# Antibody substitutions at the surface of an ArsR family regulator

The target was a bacterial ArsR family transcriptional regulator, whose residues carry no prefix here: MVISIRQKEIIRGKILYYLALIYPRSATLPLLQGELDIFGYHVPMDELSFHVAYLADKGFIEVENVRGPTPRRKLALVKVTARGIDYYDGRLPEDDGIYLEPRSREFGTGE

The starting antibody Fv, with heavy (H:) and light (L:) chains each numbered sequentially, was: VH: EVQLLESGGGLVQPGGSLRLSCAASGFTVSKSYLGWVRQAPGKGLEWVSSIAGVVDFEYYADSVKGRFTISRDNSKNTLYLQMNSLRAEDTAVYYCAKLKIEKDNVVLLYWGQGTLVTVSS VL: DIQMTQSPSSLSASVGDRVTITCRASQYIDNDLNWYQQKPGKAPKLLIYSASSLQSGVPSRFSGSGSGTDFTLTISSLQPEDFATYYCQQSDFSTITFGQGTKVEIK

The two are predicted to dock like this:
């Protein structure tokens, strides 16, 4: 499958969606990879790390490298930040590199 | 002010090892996307290795995979390139670079001045 | 891997000339293409990023265009300080590839 520019933006949006859903918990990169697979996006780890680096650079997620299941394997834990929650909730200007699906229900919508 | 200062180059025999250092100032190495690019005498630029900022994920060109190791020492704000099993074709000026991700584009925004590695019998 | 082919390998031009350098990718890369200038004995310097965006501090005589597979760097009026080698560069996630370079010599 050829990944379009819009698919990369959608993938970053799905990462934010999932991390916001599990907030305040963290996720490992393998867990994120598995969740993206469920959404139908088969993202190799090196490509996933690229998307994570993008979101971290924007301040929307934070990354902590911790000891993994074995002493010699590092494990990256990712978690949405308060700024990332504000972005997800529509309180910040749109970022061209991230596509969030419109939320279907909004309380107090006098739009 | 972003600065990158390479050191550790020199003359080494084939099969030998050398560790390059890149001292950084004006930014934190542990949170930065960094890389090494080399240029053989009279030749073009060749990407060697990168380390992804906060995720600490290492990337290598096929030509150096298994022989070179990129690493960081956060206490010294320094990037390293450990080069083992050196070959004549590894002779080059080695540049340290600070990378930036602009959407899906990796840009080599700041460059050091380079350090020369010569692999000769 | 994506291959980057620059054309020409070298050129000679006079001060004031319009200079055009091309770069072709072996696969679609959208606008994820950067241009660098390298003067003899110096480190490369970023000129253009994302095909057409001018880096801060770079003279406006430099411009970039193109998308997909075919890209162009243009110097609208060549100056003596533009004697250098120019490289295009792309990235496919973590993998970084440079073109072979175009040497610009002043007559």
């Amino acid at each position: 499958m050829v990944i379009s520019i819009r698919q990369k933006e959608i993938i970053r949006g799905k990462i934010l969606y999932y991390l916001a859903l599990i907030y305040p918990r963290s996720a490992t990169l393998p867990l994120l990879q598995g969740e993206l697979d469920i959404f139908g996006y088969h993202v190799p780890m090196d490509e996933l790390s690229f998307h994570v680096a993008y979101l971290a650079d924007k301040g929307f997620i934070e990354v902590e490298n911790v000891r993994g299941p074995t002493p010699r394997r590092k494990l990256a834990l990712v978690k949405v930040t308060a700024r990332g929650i504000d972005y997800y909730d529509g309180r910040l200007p749109e970022d061209d590199g991230i596509y969030l699906e419109p939320r279907s229900r909004e309380f107090g919508t006098g739009e | 002010e972003v600065q990158l200062l390479e050191s550790g180059g020199g003359l080494v025999q084939p099969g030998g090892s050398l560790r390059l250092s890149c001292a950084a100032s004006g930014f934190t190495v542990s949170k930065s996307y960094l890389g090494w690019v080399r240029q053989a005498p009279g030749k073009g630029l060749e990407w060697v290795s990168s380390i992804a900022g906060v995720v600490d994920f290492e990337y290598y060109a096929d030509s150096v995979k298994g022989r070179f190791t990129i690493s960081r020492d956060n206490s010294k704000n320094t990037l390293y390139l450990q080069m083992n099993s050196l070959r004549a074709e590894d002779t080059a000026v080695y540049y340290c670079a600070k990378l930036k991700i602009e959407k899906d584009n990796v840009v080599l925004l700041y460059w050091g001045q380079g350090t020369l590695v010569t692999v000769s019998s | 891997d994506i291959q980057m082919t620059q054309s020409p390998s070298s050129l000679s031009a006079s001060v004031g000339d319009r200079v055009t350098i091309t770069c072709r990718a072996s696969q679609y890369i959208d606008n994820d293409l950067n241009w660098y200038q390298q003067k003899p004995g110096k480190a490369p310097k970023l000129l253009i990023y994302s095909a057409s965006s001018l880096q801060s501090g770079v003279p406006s005589r430099f411009s970039g265009s193109g998308s997909g597979t075919d890209f162009t760097l243009t110097i609208s009026s060549l100056q003596p300080e533009d004697f250098a080698t120019y490289y295009c560069q792309q990235s496919d996630f973590s993998t970084i590839t440079f073109g072979q370079g175009t040497k610009v010599e002043i007559k």

All structures and changes in binding described here were computed, and none was measured.

## The heavy-chain loops and the helix around F50

Step 1 combined H:F57D and H:V106I. In CDR-H2, H:F57 lay against the target's M45, D46 and S49, while H:V106 in CDR-H3 touched F50. The pair was predicted to be very harmful, and the starting design remained the incumbent, the best design so far. The variant could not be placed reliably on the target. Replacing a ring with a carboxylate beside D46 may have cost packing and added repulsion, though the two substitutions were not separated.

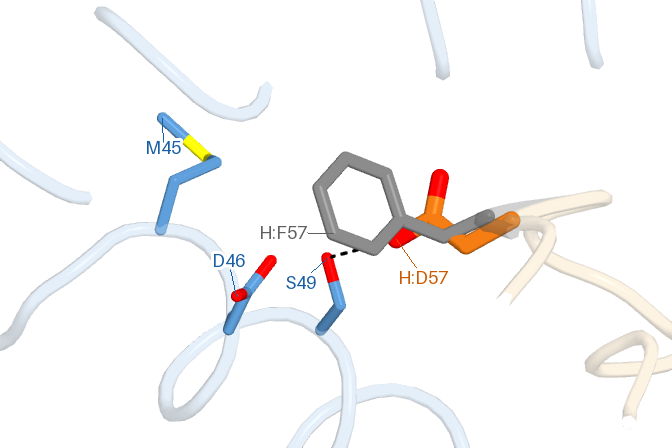
H:F57D beside target M45, D46 and S49, with the old side chain in gray, the new one in orange and target residues in blue. These views use one predicted model apiece and draw its polar contacts as dashes; the description keeps to bonds found in a majority of the models.

Step 2 paired H:F57G, which removed that same ring, with H:I101V. H:I101 had rested on the target's F50, A53 and Y54. This variant was expected to be a much weaker binder and was dropped. Its binding mode was uncertain, but both substitutions removed hydrophobic bulk, plausibly leaving the helix poorly covered.

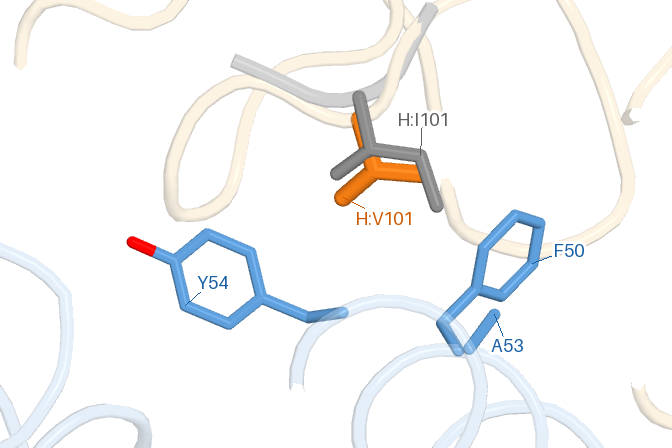
H:I101V with target F50, A53 and Y54.

Step 3 made H:I101A, at the same hydrophobic patch, and H:K103T, where the lysine reached the target's D96. Together they were predicted to be harmful, so the incumbent stood. No dependable pose emerged. Alanine probably covered less of the aromatic patch, and threonine lacked the reach and charge of lysine, but either could have been responsible.

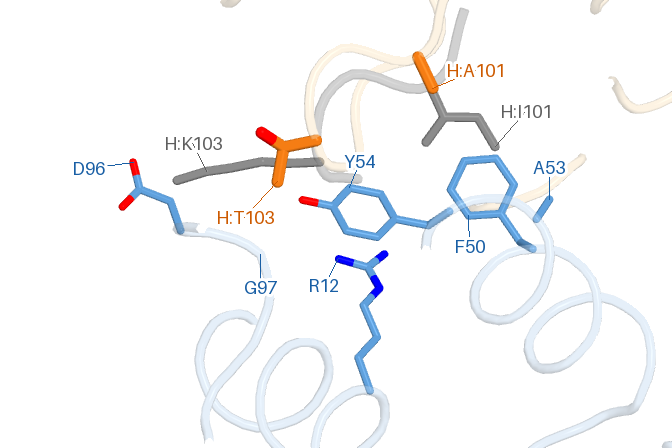
H:I101A and H:K103T with target R12, F50, A53, Y54, D96 and G97.

In step 4, H:V106F alone enlarged a side chain that touched F50. It was predicted to be helpful and was carried forward. The phenylalanine still met F50, but the antibody shifted. H:Y33 gained packing and a hydrogen bond with the target's D57, and H:F57 reached V52. Meanwhile H:V54 lost V63 and its backbone hydrogen bond to N65, and H:V55 left V52. The benefit may have come from this reseating as much as from the meeting of two aromatic rings.

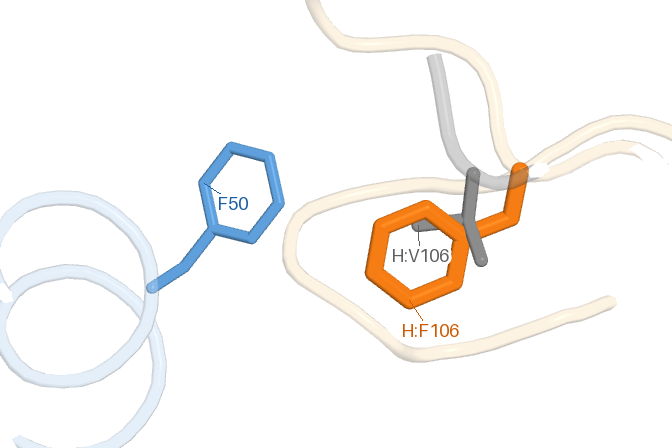
H:V106F next to target F50.

## CDR-H2 and the target's N-terminal helix

Step 5 introduced H:A52L, H:F57Y and H:D104F. H:A52 only grazed the target's A53, and H:F57 now lay against S49, V52, V63 and A76. H:D104 touched K8 and F50 and formed a salt bridge with R12. The triple variant was expected to be a stronger binder and became the incumbent.

The pose moved again. H:L52 covered S49 and A53, H:Y57 settled against M45, D46 and S49, and H:F104 spread over K8, E9, R12 and H51. H:Y33 gained contact with A53 and H:V54 recovered V63, while H:Y59 lost its hydrogen bonds to S49 and the F50 backbone. Long charged side chains have nonpolar stems on which a ring can rest, so added packing may have outweighed the lost salt bridge. No single substitution could be credited.

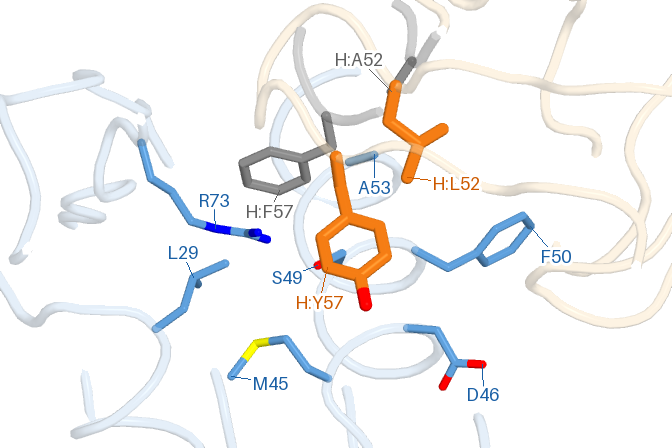
H:A52L and H:F57Y among target L29, M45, D46, S49, F50, A53 and R73.

Step 6 tried H:Y59R with L:D30N. H:Y59 leaned on D46 and hydrogen-bonded to its backbone, and L:D30 formed a salt bridge with R6. The combination was predicted to be harmful and was not kept. The arginine hardly reached D46 despite their opposite charges, the asparagine had no lasting partner, and H:L52 lost A53. Losing the tyrosine's fit was a plausible cause, although the light-chain change may have contributed.

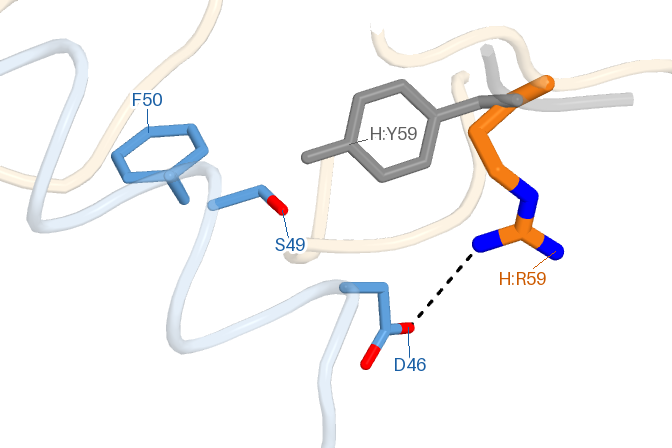
H:Y59R near target D46, S49 and F50.

## The light chain and CDR-H3 around K8

Step 7 made L:D30Y, at the salt bridge to R6, and L:F93Y, where the ring sat among K8, E47, F50 and H51. The pair was predicted to be harmless but no improvement, leaving the incumbent in place. L:Y30 lay against R6, L:Y93 met D46, E47 and F50, and H:F104 picked up G97. The contacts seemed to have been traded for others of similar value.

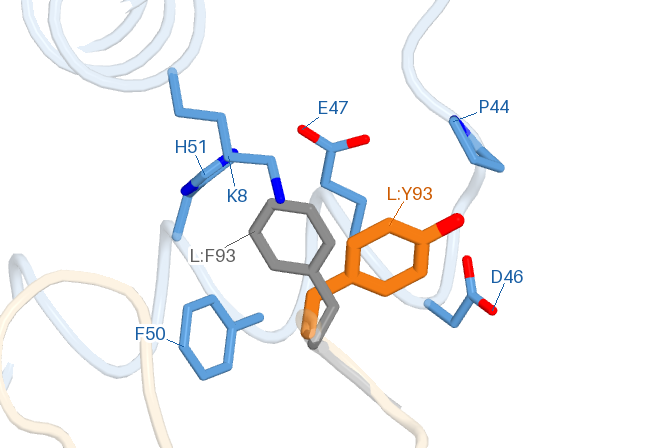
L:F93Y with target K8, P44, D46, E47, F50 and H51.

Step 8 combined H:Y33N, H:I101L and H:F104L. H:Y33 had packed and hydrogen-bonded with A53 and D57 of the target, H:I101 touched F50 and Y54, and H:F104 spanned K8, E9, R12 and H51. Binding was expected to be about as strong as before, and the variant was set aside. H:N33 kept a hydrogen bond to D57, H:L101 covered F50, A53 and Y54, and H:L104 moved to I5 and K8. The light chain lost its R6 salt bridge and the L:F93 contact with K8. Both leucines preserved hydrophobic character, which may explain the tolerance.

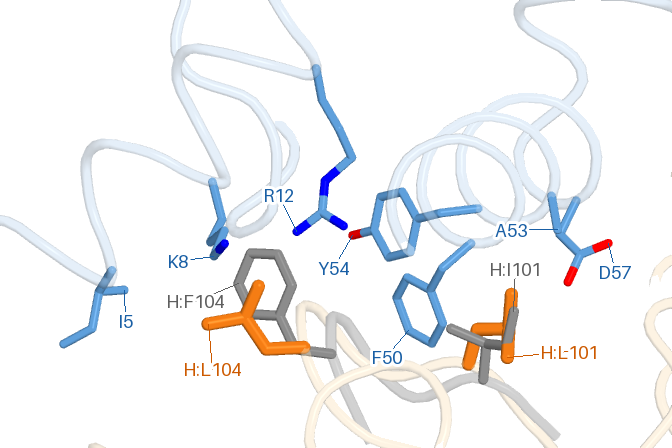
H:I101L and H:F104L with target I5, K8, R12, F50, A53, Y54 and D57.

Step 9 joined H:K103G to H:F104D, which swapped the ring lying across K8, E9, R12 and H51 for the original aspartate. H:K103 touched D96 and G97 and made a backbone hydrogen bond with R12, though it also sat near the like charge of R6. The result was expected to be a weaker binder and was discarded. H:D104 formed salt bridges with K8 and R12, but the glycine only brushed F50 and Y54. H:L52 lost S49 and A53, and H:Y33 lost its hydrogen bond to A53. The charge pairs apparently did not make up for the missing packing and a perhaps more flexible loop.

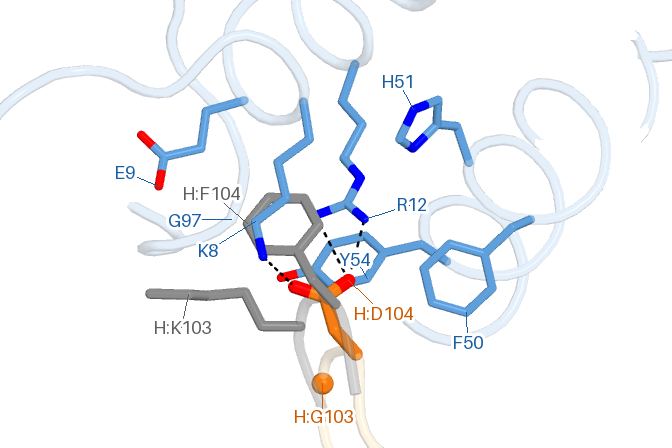
H:K103G and H:F104D with target K8, E9, R12, F50, H51, Y54 and G97.

Step 10 tested L:Y28D, at a CDR-L1 position with no persistent target contact. It was predicted to be neutral and was not adopted. The aspartate found no partner either, suggesting that this position lay outside the working interface.

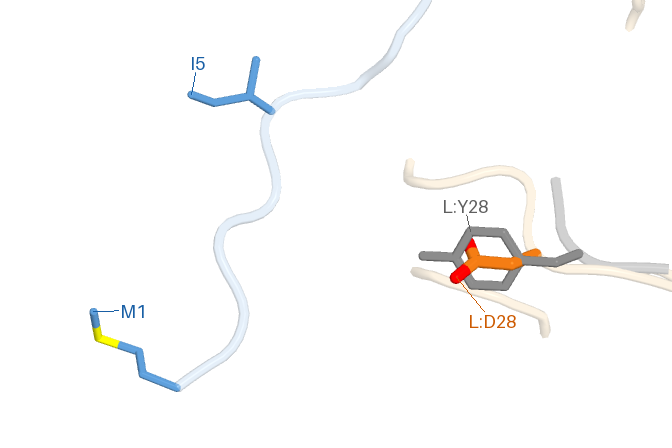
L:Y28D with target M1 and I5.

Step 11 paired H:D56N with L:F93Y. H:D56 by then only skimmed K74, whereas L:F93 contacted K8, E47, F50 and H51. The substitutions were predicted to be harmless, without displacing the incumbent. H:N56 lightly touched N65 and K74, and L:Y93 again met D46, E47 and F50. With the starting design's salt bridge to K74 already gone, the charge at H:56 probably had little to contribute.

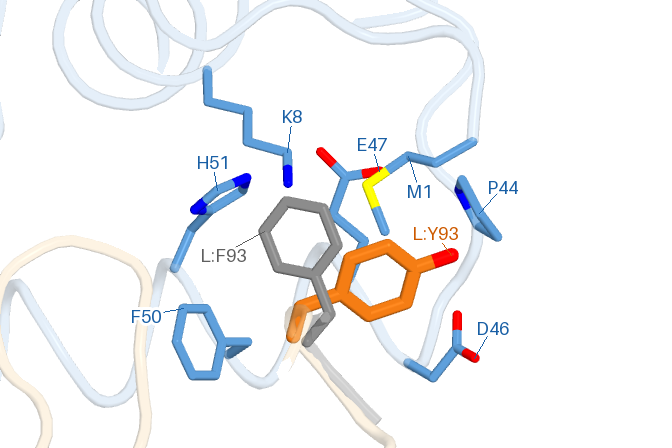
L:F93Y with target M1, K8, P44, D46, E47, F50 and H51.

Step 12 isolated L:D30Y, removing the aspartate that paired with R6. Predicted binding was essentially unchanged, and so was the incumbent. The tyrosine rested against R6, so either ring packing replaced the salt bridge or neither mattered much. Comparison with step 7 also suggested that L:F93Y added little in this background.

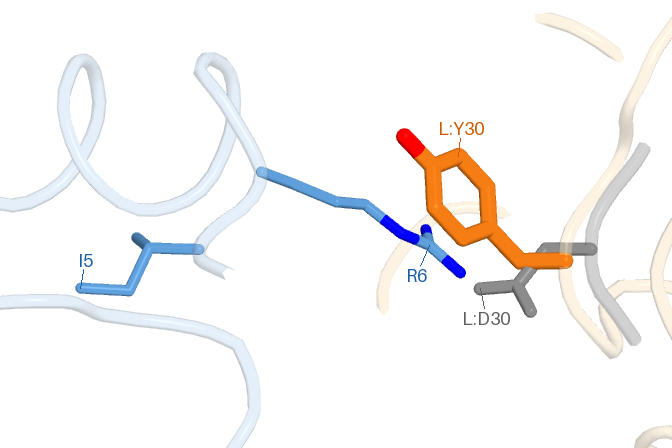
L:D30Y beside target I5 and R6.

## Around F50 and S49

Step 13 combined L:F93Y with H:F106V, a return to the starting valine. Both old rings touched F50, and L:F93 also met K8, E47 and H51. This design was expected to be a stronger binder, and both substitutions were carried forward. H:V106 kept F50, L:Y93 retained the phenylalanine's partners, and H:F104 gained G97, while H:Y33 withdrew from A53 and D57. These contacts did not clearly explain the gain. The ring that helped in step 4 may have become unnecessary once H:104 was aromatic, but the reversion was never tested alone.

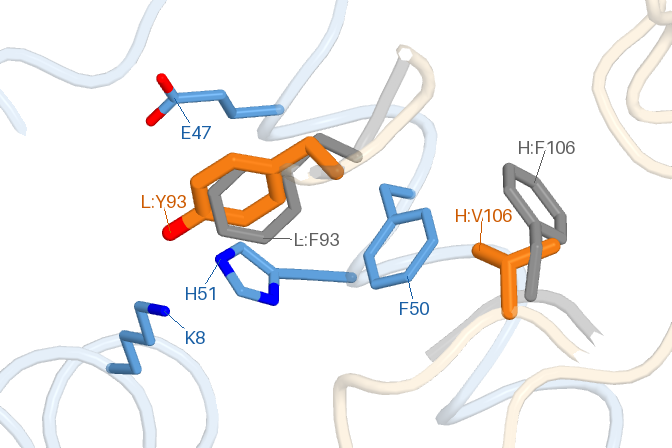
L:F93Y and H:F106V with target K8, E47, F50 and H51.

Step 14 made H:Y33R, H:L52I and H:F104L. H:Y33 now scarcely reached F50, H:L52 covered S49 and A53, and H:F104 lay across K8, E9, R12, H51 and G97. The set was predicted to be severely harmful and was rejected. H:R33 had no stable contact, H:I52 kept the leucine's partners, and H:L104 touched only R6 and K8. H:V55 lost V52, and L:Y93 exchanged H51 for D46. Reduced coverage at H:104 may have contributed, but leucine there had been tolerated in step 8, so the other substitutions or the changed background probably mattered too.

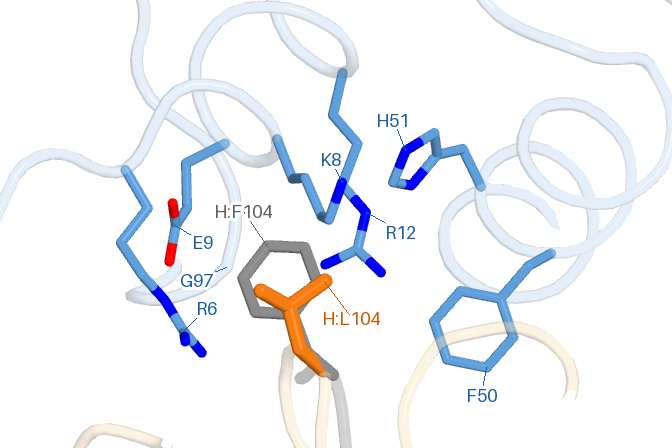
H:F104L with target R6, K8, E9, R12, F50, H51 and G97.

In step 15, H:Y57L replaced the ring lying against M45, D46 and S49. The substitution was predicted to be harmless, with no gain to carry forward. The leucine made only slight contact with S49, and H:V55 lost S49, V52 and V63. However, H:K31 hydrogen-bonded to the V63 backbone, H:Y59 gained a hydrogen bond to D46, and L:Y93 also reached D46. These gains may have offset the losses, so a ring at H:57 appeared dispensable.

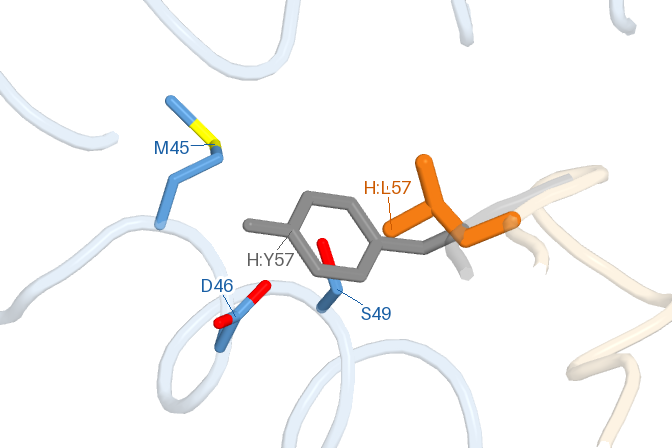
H:Y57L beside target M45, D46 and S49.

Step 16 put H:V106R at the valine touching F50. The variant was expected to be a weaker binder than the incumbent, which stayed. The arginine still contacted F50, but H:F104 lost G97. Since phenylalanine had been accommodated earlier, the likelier problem was a positive charge at a hydrophobic contact, rather than size alone.

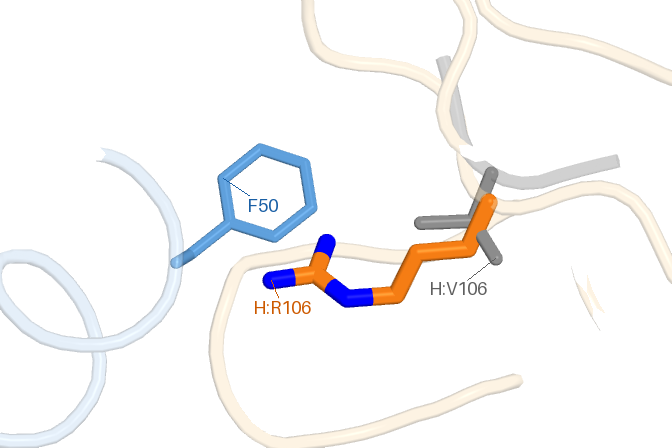
H:V106R next to target F50.

Step 17 combined H:V55N and L:Y93N. H:V55 nestled among the target's L29, S49, V52 and V63, and L:Y93 among K8, E47, F50 and H51. The pair was predicted to be highly harmful and was dropped. H:N55 kept only a hydrogen bond to S49, L:N93 had no lasting contact, and a new salt bridge from L:D92 to K8 brought no rescue. Small polar amides probably could not replace the packing at these sites, though each one's share of the loss was unknown.

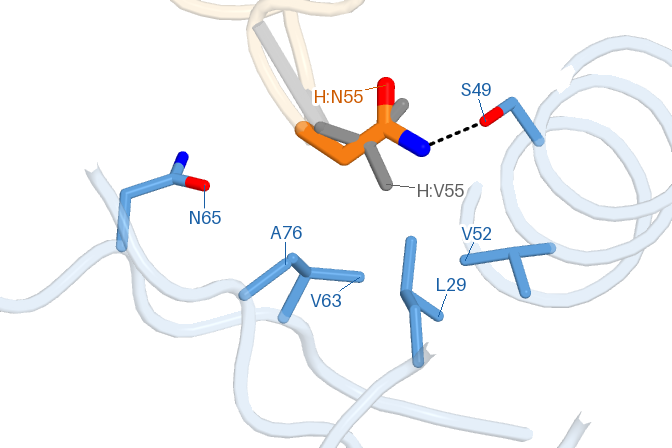
H:V55N among target L29, S49, V52, V63, N65 and A76.

## What the target wants from a binder

The best design came from step 13 and differed from the start by H:A52L, H:F57Y, H:D104F and L:F93Y. It was expected to be a far stronger binder than the starting antibody, and its interface was modelled with confidence.

Its sequence was: VH: EVQLLESGGGLVQPGGSLRLSCAASGFTVSKSYLGWVRQAPGKGLEWVSSILGVVDYEYYADSVKGRFTISRDNSKNTLYLQMNSLRAEDTAVYYCAKLKIEKFNVVLLYWGQGTLVTVSS VL: DIQMTQSPSSLSASVGDRVTITCRASQYIDNDLNWYQQKPGKAPKLLIYSASSLQSGVPSRFSGSGSGTDFTLTISSLQPEDFATYYCQQSDYSTITFGQGTKVEIK

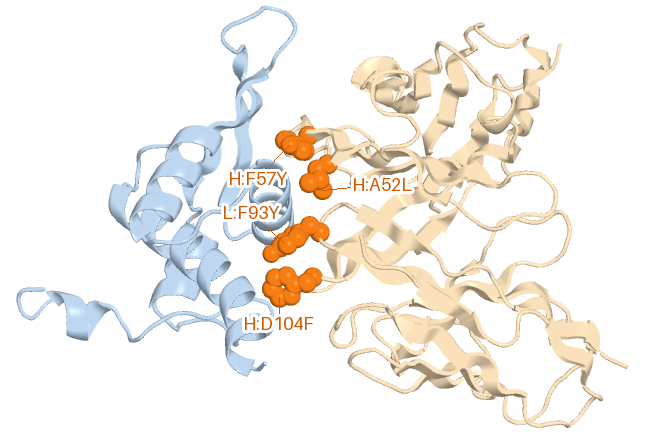
The final complex, with the target in pale blue, the antibody in pale orange and side chains that differ from the start as orange spheres.

The predictions favored hydrophobic coverage of the target helix around F50. That meant isoleucine or leucine at H:101, an aromatic ring at L:93 and a nonpolar residue at H:106, where the preferred size seemed to depend on the rest of the design. Beside this core, they favored phenylalanine at H:104 across K8, E9, R12 and H51, with lysine at H:103 reaching D96 and G97.

In CDR-H2, the favored design had leucine at H:52 over S49 and A53, valines at H:54 and H:55 against the nonpolar surface around V63, and tyrosine at H:59 against D46. H:57 accepted a bulky aromatic or aliphatic side chain. L:28, L:30 and H:56 appeared more permissive.

The predictions argued against arginine at H:106 and against giving up packing for a potential charge pair. They also disfavored variants with small or small polar residues at H:55, H:57, H:101, H:103 or L:93, although those substitutions were only ever tested in combination.